# Fitting a helical minibinder to CinA

A phenylalanine stands on a surface helix of the damage-inducible protein CinA, from Pseudomonadota, with a lysine one turn along. A 68-residue minibinder lays two helices across this ring and the surface beside it.

Target sequence: MTNENPMQELLQELSKLLIGKNIKLVTVESCTGGLVGKIITDQAGSSGWYESGFITYSNEAKHKLVGVDTQLLESFGAVSEQVASAMAFGACKLFPNCISLSITGIAGPGGGSDEKPVGLVYLSVCYSGHSKTVKCLFDGSRDAVRQSALQKGLDLLNDFLTNLNHV

Starting binder: VDWDDPSDEDAADIIRFLRNLLRIVEESDEGSEETREKLIPVLKRRLERSKQGRLREAIRELIARLEQ

A model of the two together, with the target as the first chain:
Amino acid sequence: MTNENPMQELLQELSKLLIGKNIKLVTVESCTGGLVGKIITDQAGSSGWYESGFITYSNEAKHKLVGVDTQLLESFGAVSEQVASAMAFGACKLFPNCISLSITGIAGPGGGSDEKPVGLVYLSVCYSGHSKTVKCLFDGSRDAVRQSALQKGLDLLNDFLTNLNHV
Amino acid sequence: VDWDDPSDEDAADIIRFLRNLLRIVEESDEGSEETREKLIPVLKRRLERSKQGRLREAIRELIARLEQ
């Protein structure tokens, strides 16, 4: 069964926060493959609060599209706190009046290791020099991991914006 | 943004980002020694390429902190 009503409430709250603060959202997706951008643009009126989405599926794309340092990718790998942070930072530099959300991880069923298991996802939010990066380990199928990352990204954005310039 | 020769404003943003990478390393509960070893070459390569004086000074400081 879909969680459409709770997801719709998160999206509605996010749009109100962004419009009210006159901030737009830019996304930088990898393992989610465009799912976040798709769900956002399904919302009528989303052009009023959504700026753009990058699908930086390869390391070269992370470097070329949002400026992630190639040495950082080589040293830590794409699925790392450092690279998630760099993805969000890069998008923020491209769009200074935007909050950015980056997502990089291992949706599976393959691609995991003992150190970086399937389900490992890093998310980062950046706005105006402030950032927060979180490490998550999600269960389930490839689709379940991607859906959990989407949910967590929206939660992280709502939490970040609620605490921005407020108690 | 030009990472090698940024404006003063962009340099300030880059410095803040690099300090955050160091903070991530310092706050790591896991494998901080390995993470420090991986971050040092990133900063050293950035220093070699950087032309902006304030950015260069900040990168030297960060490398020194990691190497202590």
């Amino acid at each position: 069964m879909t969680n459409e009503n709770p997801m719709q409430e998160l999206l509605q709250e996010l749009s109100k926060l962004l419009i009210g603060k006159n901030i737009k959202l830019v996304t930088v997706e990898s393992c989610t493959g465009g799912l976040v951008g798709k769900i956002i643009t399904d919302q009528a009126g989303s052009s009023g609060w959504y700026e753009s989405g990058f699908i930086t599926y390869s390391n070269e794309a992370k470097h070329k599209l949002v400026g992630v340092d190639t040495q950082l990718l080589e040293s830590f790998g794409a699925v790392s706190e450092q690279v998630a942070s760099a993805m969000a930072f890069g998008a923020c530099k491209l769009f200074p009046n935007c909050i950015s959300l980056s997502i990089t991880g291992i949706a599976g069923p393959g691609g995991g290791s003992d150190e970086k298991p399937v389900g490992l996802v890093y998310l980062s939010v950046c706005y105006s020099g402030h950032s927060k990066t979180v490490k998550c380990l999600f269960d389930g199928s490839r689709d379940a991991v991607r859906q959990s990352a989407l949910q967590k990204g929206l939660d992280l954005l709502n939490d970040f914006l609620t605490n921005l310039n407020h108690v | 943004v030009d990472w090698d020769d940024p404006s003063d404003e962009d340099a300030a943003d880059i410095i803040r980002f690099l300090r955050n990478l160091l903070r991530i390393v310092e706050e790591s509960d896991e494998g901080s020694e390995e993470t420090r070893e991986k971050l040092i070459p990133v900063l050293k390569r950035r220093l070699e390429r950087s032309k902006q004086g304030r950015l260069r000074e900040a990168i030297r400081e960060l490398i020194a902190r990691l190497e202590q």

All structures and outcomes here come from computation, and none from measurement. Each mutant is made from, and compared with, the best design so far, called the parent sequence. Mutations are always in the binder.

## The helices around target F89 and K93

Mutant 1 combines F17→H in helix 1 with V42→I in helix 2. How is it predicted to fare against the parent sequence?

Result: About equally, so neither mutation is kept. F17 lies against target S85, A86 and F89, and histidine keeps S85 and F89. I42 touches target Q71 and L72, as valine does. Similar shapes may explain the tie, although several neighboring contacts shift.

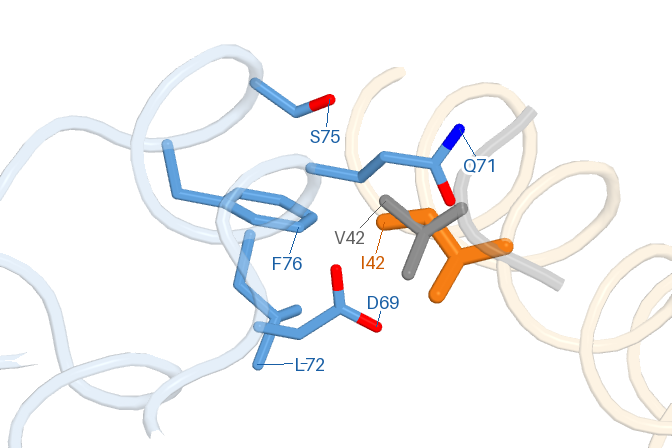
V42→I beside target Q71, L72 and F76, with the old side chain gray, the new one orange and target residues blue. These views use one predicted model apiece and draw its polar contacts as dashes; a bond that most other predictions lack is treated as absent in the text.

Does D13→I, in helix 1, raise, lower or preserve predicted binding?

Result: It lowers it sharply. D13 rests against target F89 and K93 and forms a salt bridge with the lysine. Isoleucine keeps only F89. A greasy side chain apparently cannot make up for the lost charge pair.

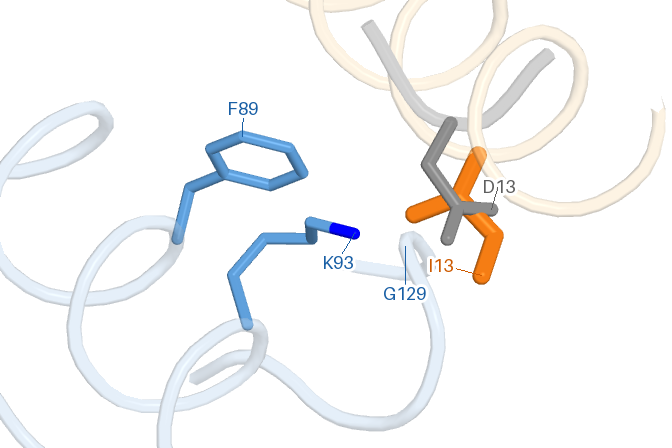
D13→I with target F89, K93 and G129.

Is a mutant with F17→H and R45→T expected to retain less affinity than the parent sequence?

Result: Yes, it retains less. H17 touches target A86 and F89 but loses S85. In helix 2, arginine's packing against target Q71 gives way to a hydrogen bond from threonine. Since mutant 1 tolerates H17, suspicion falls on losing the long, positive R45, but this pair cannot settle it.

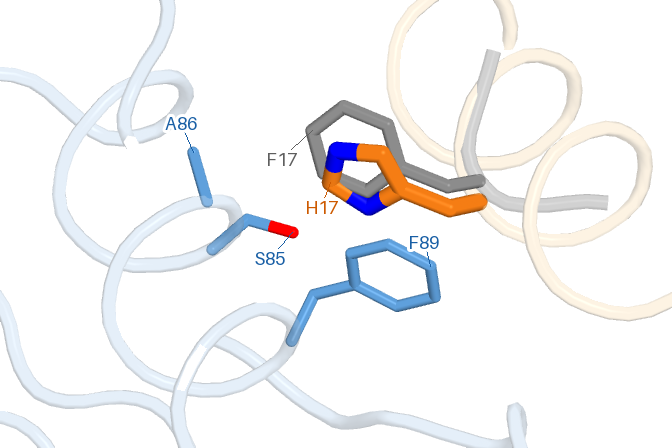
F17→H with target S85, A86 and F89.

Do N20→F and L21→A, together in helix 1, tend to improve or spoil modelled binding?

Result: They spoil it badly, and the binder can no longer be placed reliably. In the parent sequence, N20 hydrogen-bonds to target S85, while L21 fits against L72 and Q82. A bulky ring might crowd the first site and alanine might leave a hollow at the second, but neither effect is isolated.

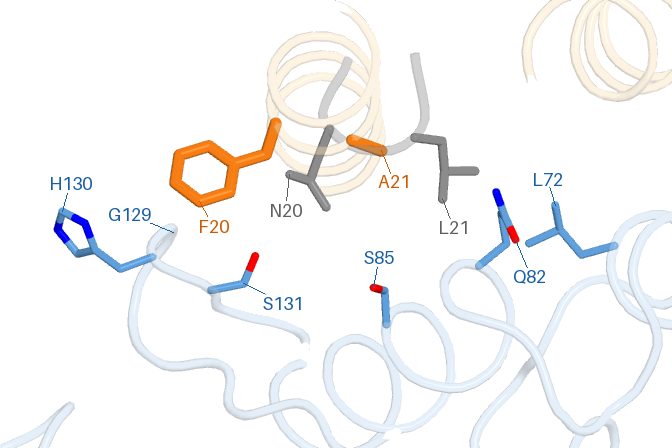
N20→F and L21→A near target L72, Q82, S85 and S131.

Would D10→Y, in helix 1, be expected to beat the parent sequence?

Result: Probably not; it falls short. Tyrosine leans on target K93 but gives up aspartate's salt bridge, and binder V1 loses its contact with that lysine. K93 seems to prefer an opposite charge here to an aromatic neighbor.

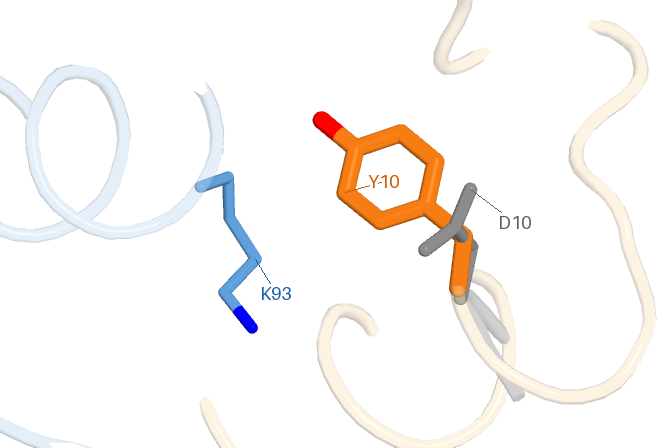
D10→Y beside target K93.

## Around target E81 and S85, and the binder's connecting loop

How does I24→M, further along helix 1, compare in predicted binding?

Result: It fares better and becomes the parent sequence. Both side chains touch target E81, and binder N20 loses its hydrogen bond to S85, so the contacts do not explain the gain. The longer, more flexible methionine may settle more easily against the target helix.

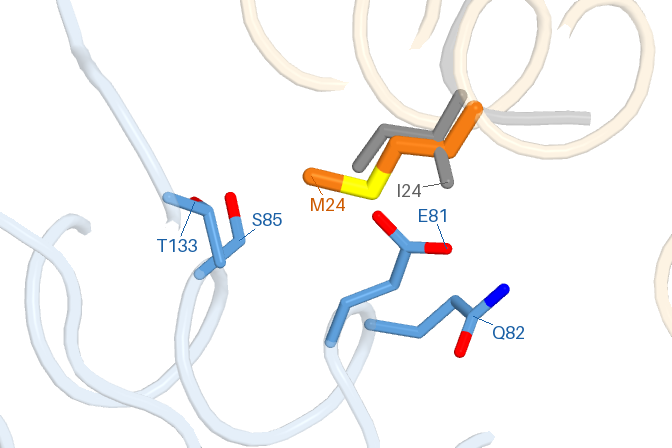
I24→M with target E81, Q82, S85 and T133.

Does pairing N20→H with K38→L raise, lower or preserve predicted binding?

Result: It preserves it, and the pair is set aside. N20 now only grazes target S85 and S131, whereas histidine hydrogen-bonds to S85 and T133 and touches S131 and K132. In helix 2, L38 keeps lysine's packing on target S75 and F76, but the backbone hydrogen bond to S75 disappears. Gains and losses may cancel, or both may be small.

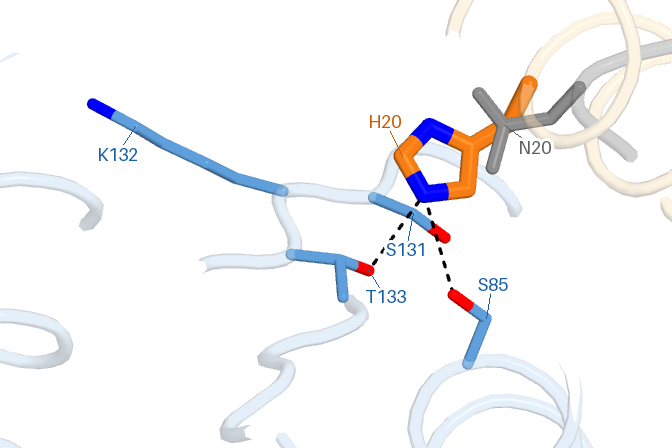
N20→H with target S85, S131, K132 and T133.

Does E30→K, in the loop between the binder's helices, leave less predicted affinity?

Result: No, about the same, and E30 stays. Neither side chain makes lasting contact with CinA, which probably explains why reversing the charge does so little.

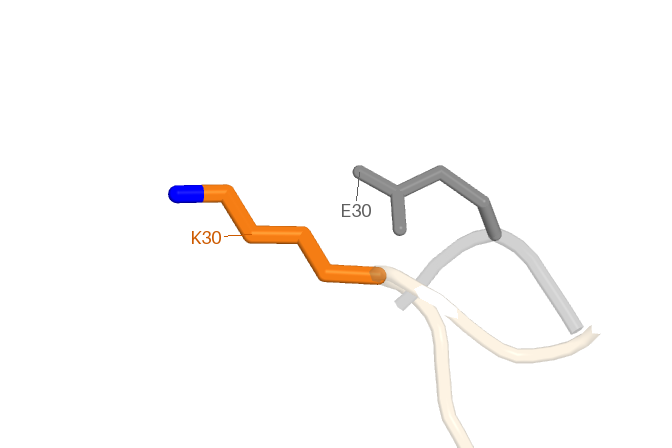
E30→K, with no target residue near enough to draw.

## The binder's N-terminus and the patches at target F89 and F76

Do V1→F and T35→D together tend to improve or spoil modelled binding?

Result: They improve it, and both join M24 in the parent sequence. In the N-terminal loop, valine touches only target K93, while phenylalanine also reaches F89, bringing two aromatic rings together. In helix 2, T35 just brushes target F76 and Q82, whereas D35 settles against F76. Either mutation, or both, could supply the gain.

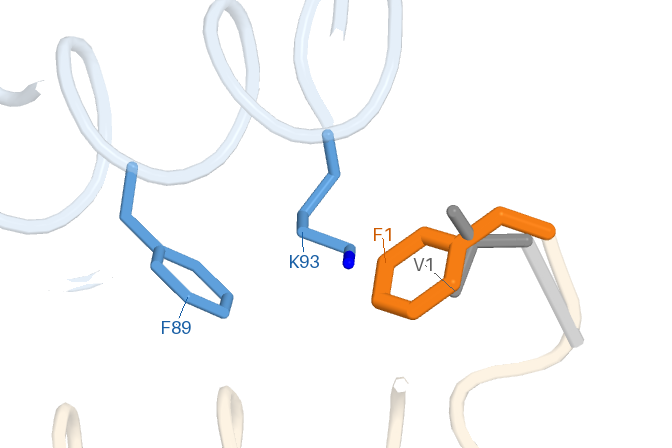
V1→F with target F89 and K93.

Would a mutant carrying D10→M and D13→I be expected to outdo the parent sequence?

Result: Probably not; it falls far short. Both salt bridges to target K93 vanish. M10 finds no stable partner, and I13 keeps only F89. Binder W3 picks up K93, and R16 gains contacts with target S128 and H130, but these apparently cannot replace the charge pairing.

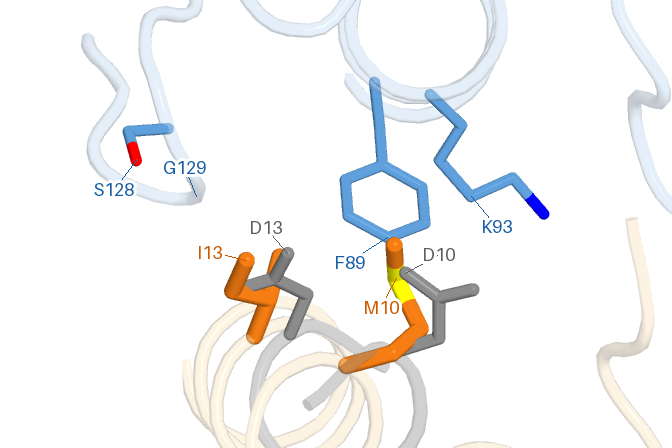
D10→M and D13→I with target F89, K93, S128 and G129.

How does E30→K combined with V42→I fare in the prediction?

Result: About equally, so the parent sequence stands. K30 stays clear of the target, and I42 keeps valine's partners, target Q71 and L72. Binder L39 loses target F76 and contacts shift around R16 and K38, with little net effect.

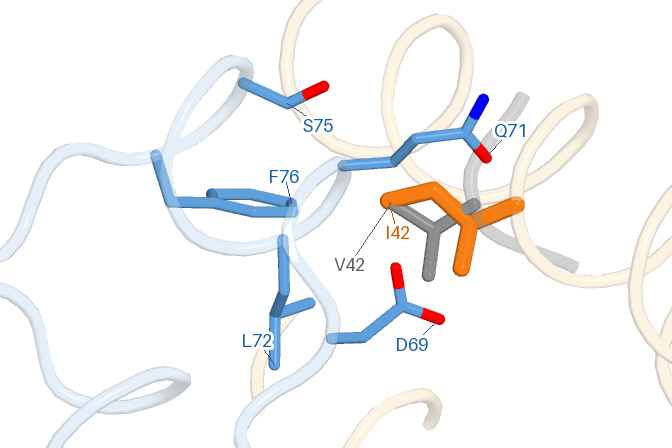
V42→I with target D69, Q71, L72, S75 and F76.

Does F1→Y, at the N-terminus, raise, lower or preserve predicted binding?

Result: It lowers it. Both rings lie against target F89 and K93, so the contacts offer no explanation. Tyrosine's added hydroxyl may be awkward to fit, or may shed water without finding a partner.

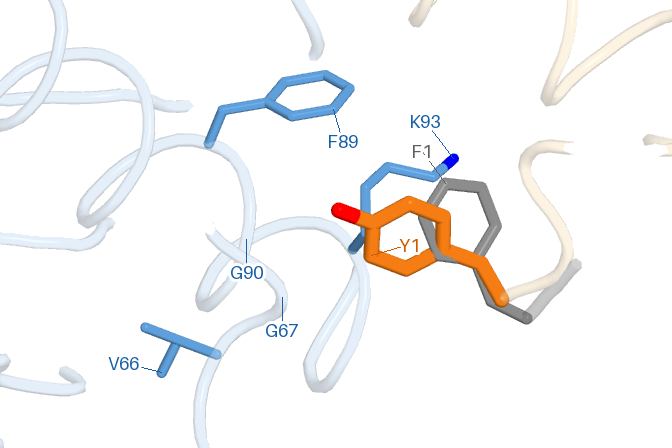
F1→Y with target V66, G67, F89, G90 and K93.

Is a mutant with D13→Y and F17→L expected to retain less affinity?

Result: Yes, much less. Y13 touches target K93 but loses the salt bridge and F89. L17 keeps A86 and F89 but loses S85. Binder W3 and I14 also come off F89, and new hydrogen bonds from N20 and D35 do not rescue the mutant. Losing D13 fits the earlier setbacks, though removing the ring at 17 may contribute.

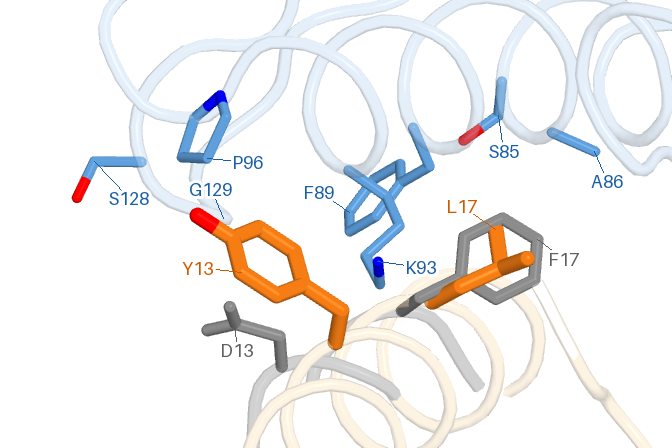
D13→Y and F17→L with target S85, A86, F89 and K93.

Do I14→M and F17→H, both in helix 1, tend to improve or spoil modelled binding?

Result: They seem to do neither, and are not adopted. M14 touches target F89 as isoleucine does, and H17 keeps S85, A86 and F89. Binder F1 also reaches target G90 and L94, without evident benefit. Histidine's flat ring again appears an adequate stand-in for phenylalanine.

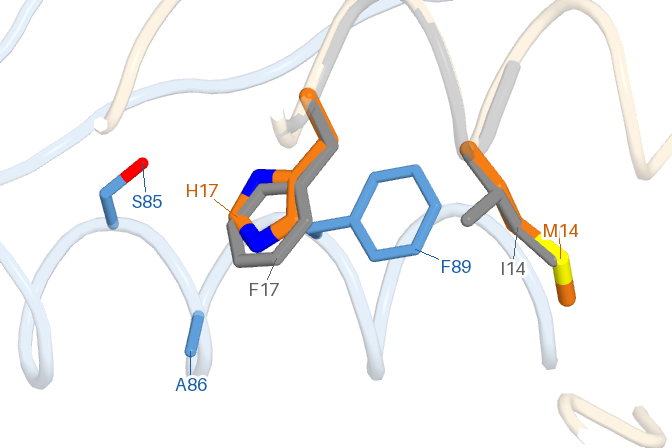
I14→M and F17→H with target S85, A86 and F89.

## The connecting loop and target Q71 and L72

Would E30→K alone be expected to beat the present parent sequence?

Result: Probably not; they come out even, and E30 remains. The loop residue still has no steady partner on CinA. Binder R16 trades target G129 for H130, to no apparent effect.

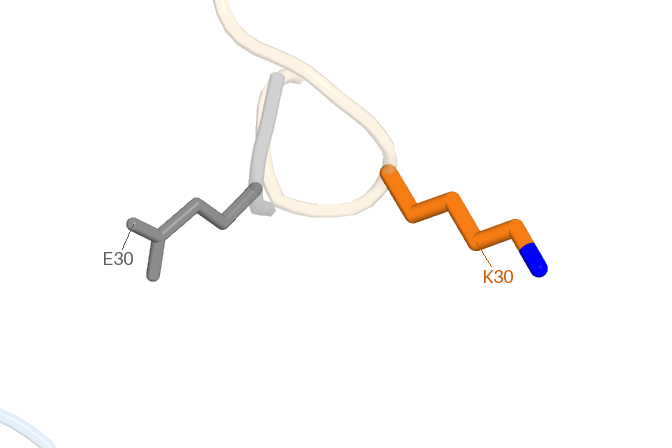
E30→K with the old binder laid onto the new pose and no target residue near enough to draw.

How does V42→I by itself compare in predicted binding?

Result: About equally, and valine stays. Both branched side chains meet target Q71 and L72. Among the nearby shifts, binder L21 gains target L72 while L39 loses F76. The extra carbon seems to fit without adding anything useful.

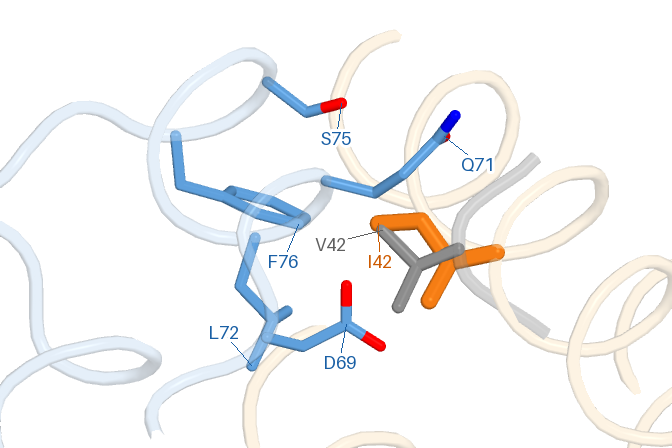
V42→I against target Q71 and L72, with D69, S75 and F76 nearby.

## The whole interface

The best design carries V1→F, I24→M and T35→D. It has a confidently modelled interface and is predicted to bind far better than the start.

Final binder: FDWDDPSDEDAADIIRFLRNLLRMVEESDEGSEEDREKLIPVLKRRLERSKQGRLREAIRELIARLEQ

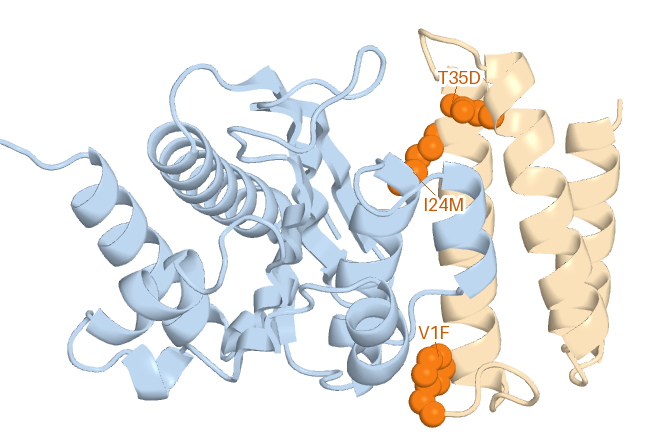
The final complex, with the target pale blue, the binder pale orange and the side chains that differ from the start as orange spheres.

The predictions favor acidic side chains at binder positions 10 and 13, paired with target K93. Every mutant that replaces either aspartate with an uncharged residue loses predicted affinity, and the losses are large whenever D13 goes.

Around target F89, they favor the nonpolar cluster of binder F1, W3, I14 and F17. Phenylalanine is preferred to tyrosine at position 1, while histidine can be tolerated at 17. Methionine is preferred to isoleucine at 24, where the final model places it against target E81, Q82 and S85. Position 20 accommodates a hydrogen-bonding asparagine or histidine, and combining a phenylalanine there with alanine at 21 is best avoided.

In helix 2, binder D35, K38 and L39 cover target F76, although D35's separate contribution is unknown. Valine or isoleucine suits position 42, against target Q71 and L72. Binder R45 and R46 both form salt bridges with target D69 in the final model, so keeping them positive is the cautious choice. Reversing the charge at loop position 30 offers no predicted gain.